Substitutions in a nanobody against Dokdonella glutaredoxin

The target is glutaredoxin from Dokdonella: MLRRTLLALALVVGTMSVAGAQPALSDIHAPKVTMYATATCGYCAKARTWFTEHDVQWEERDIEKSASAAAEWKAAGGVGTPLIVIGEAKINGFDEAKIGAELAKYAGKRS

The starting nanobody, numbered sequentially rather than by an antibody scheme, is: QVQLQESGGGLVQPGGSLRLSCAASGFTLGEYSMSWVRQAPGEGREWVSSIRGFFGSTYYADSVKGRFTIARDNVKNTLYLLMDSLKSDDTAVYYCARSKGATGIYDSWGQGTQVTVSS

This is the structural model for those sequences.
């Protein structure tokens, strides 16, 4: 009965990390963001990455998998995908400058 | 190229005030969630405060609430930490960091600025 004990030497690579939990960022004044998309849409994939990188939460509606999403997309004036709706603004295509400008309107209330 | 440079640290007596600055280049600061993180001697890094990209909502660790204010100037592309009622426990190197998403993972750090609170 041959048993070989392997001593695994764990190599710890130092990283710059923050110890402890930090709270998840949330914002009760953030606008509702909806993206009408398809699974294979290239600009939709770019939009998902951009939203994640900029800490923007969004709801996604697949217009090929949902008849109600397709109807909403058409009623909102969708022309291809993505259609990005921020509050009442409707942005056809992944236009970073327009999306950023629209989101910036929700920066801190001043009333 | 993303760069962050802190300044404004120094020696201050308990009860005093300081304003830290973090100059950002290579990206639009107002579009990203930004944080201040500090490291006291012999300690790990501790989250202090954050400001959310676009919307500007602010968040604070319990240890600094009511004493510290995070702010930004999007024209100057600069993040601030206004520190009032400083205590010896606030002695640390203060770092400016850019968030990677909402999970508290940071993809860019400054080199830090020393804050020393001593009587």
């Amino acid at each position: 009965m041959l048993r070989r004990t392997l001593l695994a030497l764990a190599l710890v690579v130092g990283t710059m990390s923050v110890a402890g939990a930090q709270p998840a960022l949330s914002d009760i004044h953030a606008p509702k963001v909806t993206m009408y998309a398809t699974a294979t849409c290239g600009y939709c994939a770019k939009a998902r990455t951009w939203f994640t990188e900029h800490d923007v939460q969004w709801e996604e509606r697949d217009i090929e998998k949902s008849a109600s999403a397709a109807a909403e997309w058409k009623a909102a004036g969708g022309v291809g995908t993505p259609l990005i709706v921020i509050g009442e603004a409707k942005i056809n295509g992944f236009d970073e400058a327009k999306i950023g400008a629209e989101l910036a309107k929700y920066a801190g209330k001043r009333s | 190229q993303v760069q962050l440079q802190e300044s404004g640290g120094g020696l201050v007596q308990p009860g005093g005030s300081l304003r830290l600055s973090c100059a950002a280049s290579g990206f639009t600061l107002g579009e990203y969630s930004m944080s201040w993180v500090r490291q006291a001697p012999g300690e790990g890094r501790e989250w202090v405060s954050s400001i959310r990209g676009f919307f500007g909502s602010t968040y604070y660790a319990d240890s600094v609430k009511g004493r510290f204010t995070i702010a930004r100037d999007n024209v100057k592309n600069t993040l601030y930490l206004l520190m009032d009622s400083l205590k010896s426990d606030d002695t640390a190197v203060y770092y400016c960091a850019r968030s990677k998403g909402a999970t508290g993972i940071y993809d860019s750090w400054g080199q830090g600025t020393q804050v020393t609170v001593s009587s």

Nothing here is measured in a lab: every structure is predicted, and each effect is judged by a computed interface score.

Q: Trial 1 makes F55Y+Y59F in the binder's CDR2 loop. Phe55 rests against target Ala30, Pro31, Leu103 and Tyr106, and Tyr59 against target Ser26. What does exchanging the rings do?

A: Predicted binding is improved, and this becomes the parent sequence. Tyr55 keeps the same partners, Phe59 adds target Leu25, and the pose shifts. Neither substitution can be credited separately.

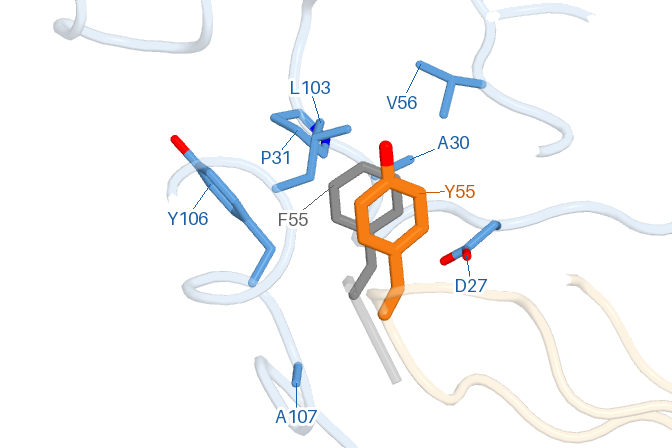
F55Y is shown near target Ala30, Pro31, Leu103 and Tyr106, with the old side chain gray, the new one orange and target residues blue. Throughout, dashed lines are the polar contacts of just the one model drawn; some don't hold up in repeat predictions, and the text doesn't count them.

Q: Trial 2 makes S33Y+S57R+Y106W, one substitution per CDR. Ser33 and Ser57 hydrogen-bond to target Asp55 and Asp27 respectively, and binder Tyr106 touches target Val18. How do larger side chains fare?

A: They are predicted to be very harmful, and the parent sequence stays. The binder cannot be placed reliably. Losing the serines' hydrogen bonds is one possible cause.

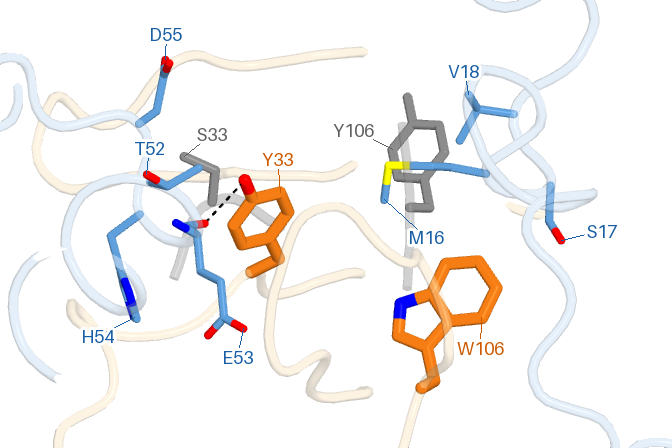
S33Y+Y106W is shown with target residues including Val18 and Asp55.

Q: Trial 3 makes E31T+K100D+G101L. Glu31 in CDR1 grazes target His54, while Lys100 and Gly101 in CDR3 lightly touch the target around Thr52. What happens?

A: The variant is far inferior by the score and is dropped. No dependable pose emerges, and the faint original contacts do not explain why.

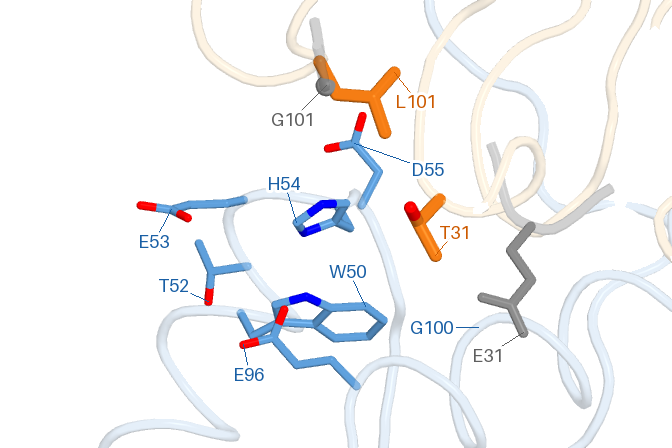
E31T+G101L is shown near target Thr52, Glu53, His54 and Asp55.

Q: Trial 4 makes S57P, replacing the CDR2 serine that hydrogen-bonds to target Asp27. How does proline compare?

A: Predicted binding is greatly reduced, so serine stays. The pose is uncertain, but proline lacks a hydroxyl and restricts the backbone, so it may both remove the bond and distort the loop.

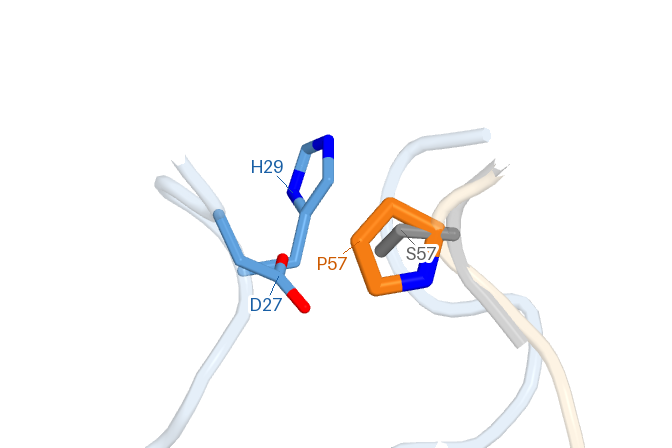
S57P is laid onto the earlier design's pose beside target Asp27 and His29.

Q: Trial 5 makes S99Q in CDR3, where serine only brushes target Glu53. What does a longer polar side chain do?

A: It is predicted to be helpful and joins the parent sequence. Gln99 hydrogen-bonds to target Asp55, which binder Ser33 releases, and binder Arg52 gains contact with target Leu25. Glutamine's extra reach probably accounts for the benefit.

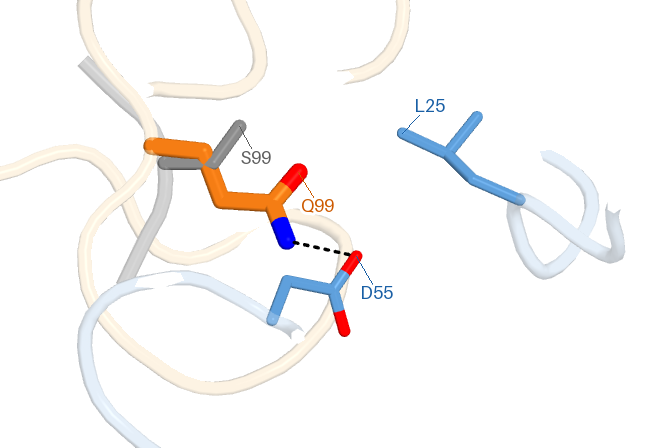
S99Q is shown with target Leu25 and Asp55.

Q: Trial 6 makes Y32F+G53A. Tyr32 in CDR1 lies against target His54, and Gly53 in CDR2 has no steady partner. What is the effect?

A: The pair is superior by the score and is carried forward. Phe32 keeps the His54 contact, and Ala53 just reaches that residue. Binder Ser33 regains its bond to target Asp55, while binder Gly101 loses a backbone bond to target Glu53. Alanine may steady the loop, though either substitution could be responsible.

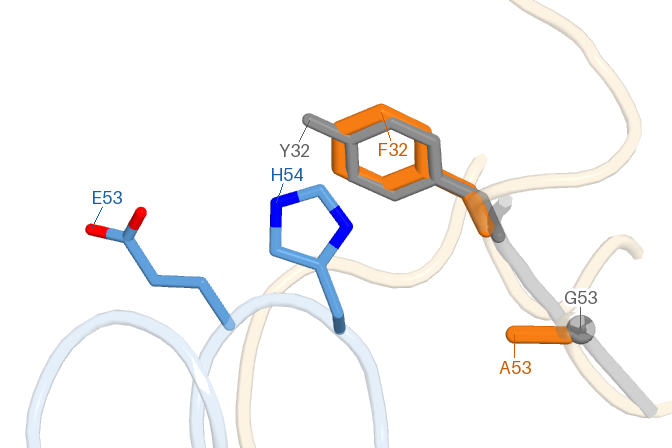
Y32F+G53A is shown with target Glu53 and His54.

Q: Trial 7 makes Y55F, restoring the original ring against target Ala30, Pro31, Leu103 and Tyr106. Does the hydroxyl matter?

A: Removing it is predicted to be harmful, so Tyr55 remains. Phe55 touches the same four residues, leaving the preference for tyrosine unexplained by contacts.

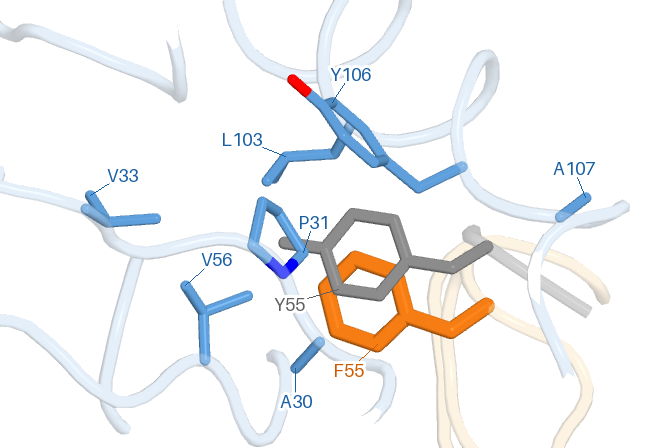
Y55F is shown among target Ala30, Pro31, Leu103 and Tyr106.

Q: Trial 8 makes F32M, trading the CDR1 ring beside target His54 for a flexible chain. How does it fare?

A: Predicted binding is essentially unchanged, and the parent sequence keeps Phe32. Met32 still meets His54, as binder Phe54 now does too. This contact apparently does not require an aromatic ring at position 32.

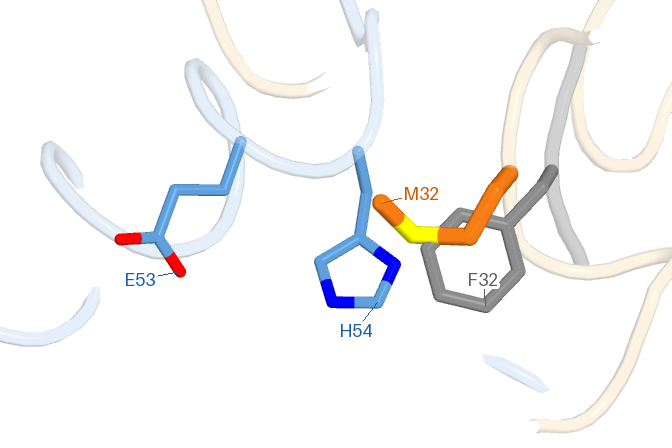
F32M is shown with target Glu53 and His54.

Q: Trial 9 makes Y55F+F59Y+K100R. Tyr55 occupies the patch around target Pro31, Phe59 touches target Leu25, and Lys100 lies against target Glu53. What is the combined effect?

A: Predicted binding is reduced, and none is kept. Phe55 adds a backbone hydrogen bond to target Gly108, Tyr59 adds target Pro23, and Arg100 forms a salt bridge with Glu53. However, binder Phe54 loses target Ala104. Given trial 7, Y55F is the likely cause.

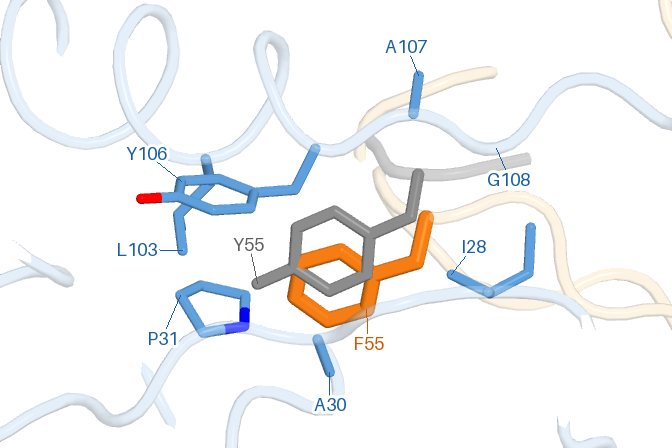
Y55F is shown near target Ala30, Pro31, Leu103, Tyr106 and Gly108.

Q: Trial 10 makes only F59Y+K100R, again changing the residues against target Leu25 and Glu53. What happens with Tyr55 in place?

A: The pair is predicted to be harmless, and the parent sequence stands. Tyr59 hydrogen-bonds to the backbone of target Ser26 and Arg100 again pairs with Glu53, but binder Arg52 loses its salt bridge to target Asp27, so the changes may cancel. The comparison points to Y55F as the liability in trial 9.

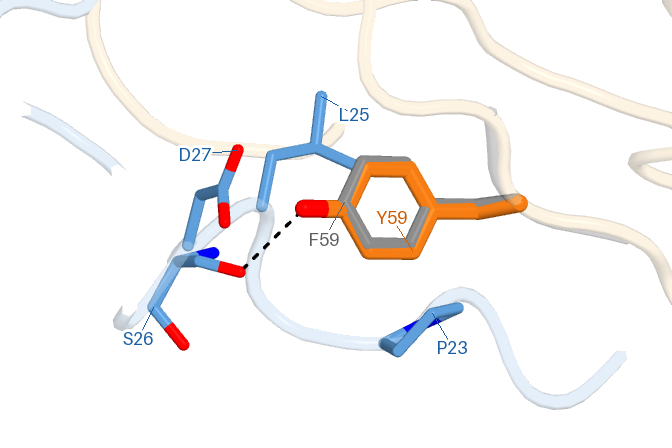
F59Y is shown with target Pro23, Leu25, Ser26 and Asp27.

Q: Trial 11 makes S57T+F59Y+I105T. Ser57 bonds to target Asp27, Phe59 touches target Leu25, and Ile105 in CDR3 makes no lasting contact. What follows?

A: Predicted binding is improved, and all three enter the parent sequence. Thr57 keeps the hydrogen bond and also packs against Asp27, Tyr59 meets target Gln22, and Thr105 has no steady partner. The extra methyl at position 57 may improve the fit, although its contribution is not isolated.

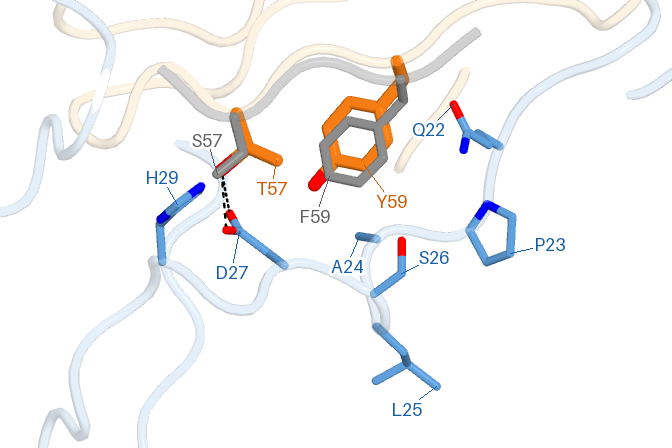
S57T+F59Y is shown near target Gln22, Leu25 and Asp27.

Q: Trial 12 makes Y55F+T57K+K100R. Tyr55 sits by target Pro31 and Leu103, Thr57 bonds to target Asp27, and Lys100 touches target Glu53. How does this set compare?

A: It is far inferior by the score and is discarded. The pose shifts, and although Phe55 keeps its neighbors and Arg100 makes its salt bridge, Lys57 touches Asp27 without hydrogen-bonding. That loss plausibly adds to the cost of Y55F. Opposite charges do not guarantee a salt bridge.

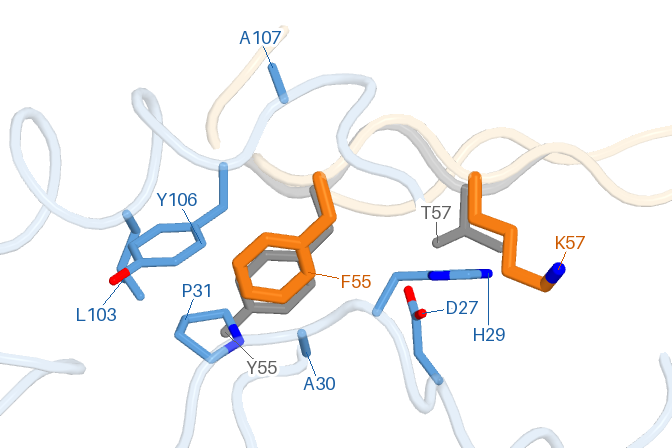
Y55F+T57K is shown near target Asp27, Pro31, Leu103 and Tyr106.

Q: Trial 13 makes F54R+Y59F+G104V. Phe54 in CDR2 nestles among target Trp50, Val56, Gly100, Leu103 and Ala104. Tyr59 touches target Gln22, and Gly104 in CDR3 skims target Ser17. What is the result?

A: The set is predicted to be very harmful and is not kept. No trustworthy pose remains. Placing a charge in Phe54's hydrophobic pocket is the likeliest cause, though the other substitutions may contribute.

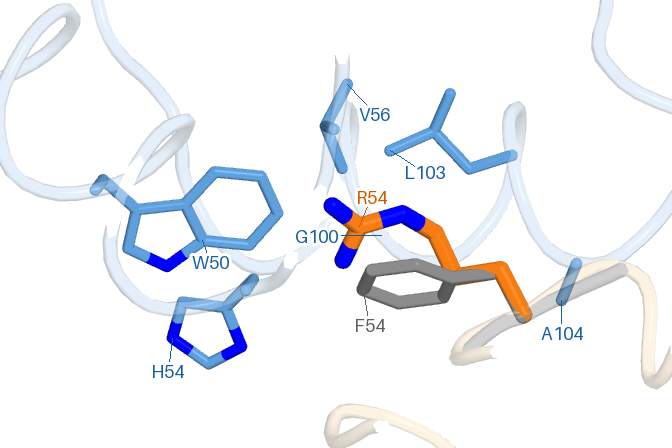
F54R is laid onto the earlier design's pose among target Trp50, Val56, Leu103 and Ala104.

Q: Trial 14 makes R52Y+Y55I+G56Q in CDR2. Arg52 forms salt bridges with target Asp27 and Asp55, Tyr55 covers the patch around target Pro31, and Gly56 has no regular contact. How does the design respond?

A: Predicted binding is sharply reduced, so the parent sequence is retained. The binder has no reliable placement. Tyrosine cannot reproduce arginine's salt bridges and isoleucine lacks a broad ring face, so both may matter, as may losing glycine's flexibility.

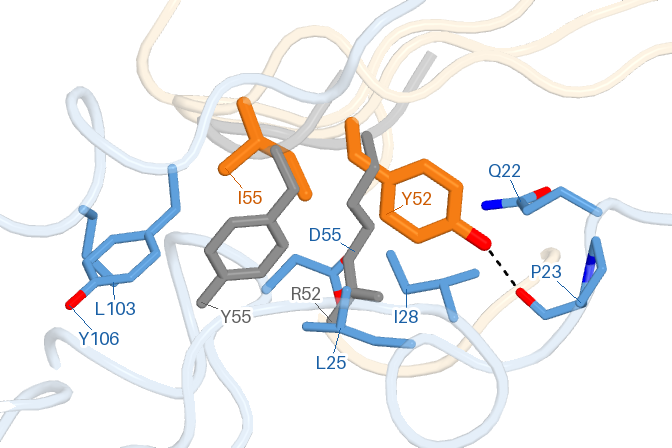
R52Y+Y55I is shown near target Leu25, Asp55, Leu103 and Tyr106.

Q: Trial 15 makes Y55F alone in the present parent sequence, where Tyr55 still meets target Ala30, Pro31, Leu103 and Tyr106. Does the new background alter its effect?

A: The variant is again inferior by the score, and tyrosine stays. Phe55 keeps those partners and adds a backbone hydrogen bond to target Gly108, so the contacts still offer no explanation.

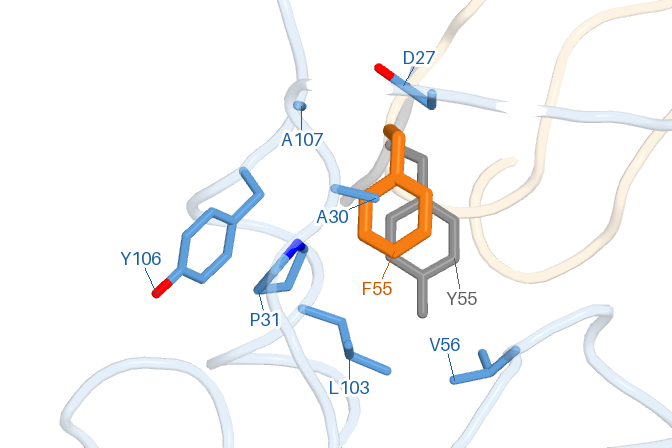
Y55F is shown beside target Ala30, Pro31, Leu103 and Tyr106.

Q: Trial 16 makes T57I+G104L. Thr57 hydrogen-bonds to target Asp27, and Gly104 just reaches target Ser17. What do hydrophobic replacements do?

A: They are predicted to be very harmful and are dropped. Ile57 touches Asp27 without the hydrogen bond, and Leu104 only grazes target Met16, Val18, Gly20 and Gln22. The missing hydroxyl would fit the other results at position 57, but leucine's bulk could also contribute.

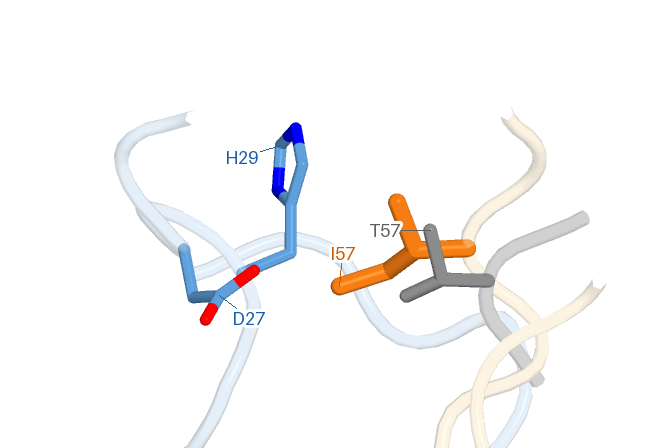
T57I is shown with target Asp27 and His29.

The best design comes from trial 11 and carries Y32F+G53A+F55Y+S57T+S99Q+I105T, with position 59 back at tyrosine. It is far superior to the start by the score, and its interface is confidently predicted: QVQLQESGGGLVQPGGSLRLSCAASGFTLGEFSMSWVRQAPGEGREWVSSIRAFYGTTYYADSVKGRFTIARDNVKNTLYLLMDSLKSDDTAVYYCARQKGATGTYDSWGQGTQVTVSS

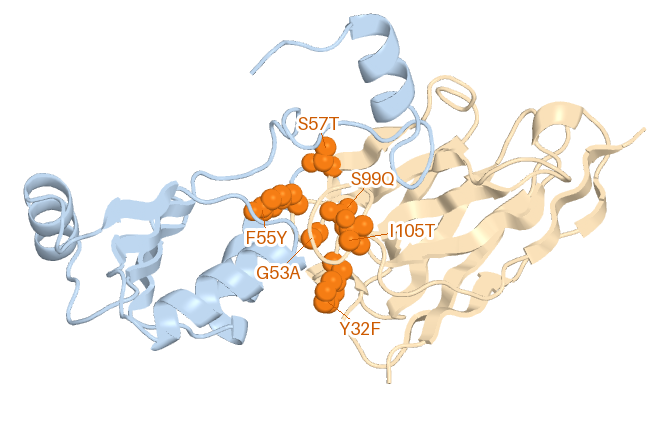
The final complex shows the target in pale blue and the binder in pale orange, with side chains that differ from the start as orange spheres.

Against this target, the predictions favor an interface centered on the binder's CDR2. Phe54 supplies a hydrophobic ring for the pocket by target Trp50 and Leu103, and position 55 prefers tyrosine to phenylalanine against target Ala30, Pro31 and Tyr106. Arg52 supplies a positive charge for target Asp27 and Asp55, while position 57 suits a small hydroxyl side chain, serine or threonine, that bonds to Asp27.

Elsewhere on the binder, the predictions favor glutamine over serine at 99 and tolerate phenylalanine or methionine at 32, phenylalanine or tyrosine at 59, and lysine or arginine at 100. They argue against proline at 57. On the weaker evidence of combined substitutions, they also discourage long basic or purely hydrophobic residues at 57, a charge at 54, loss of Arg52, an acid at 100, and added bulk at 33, 101 or 104.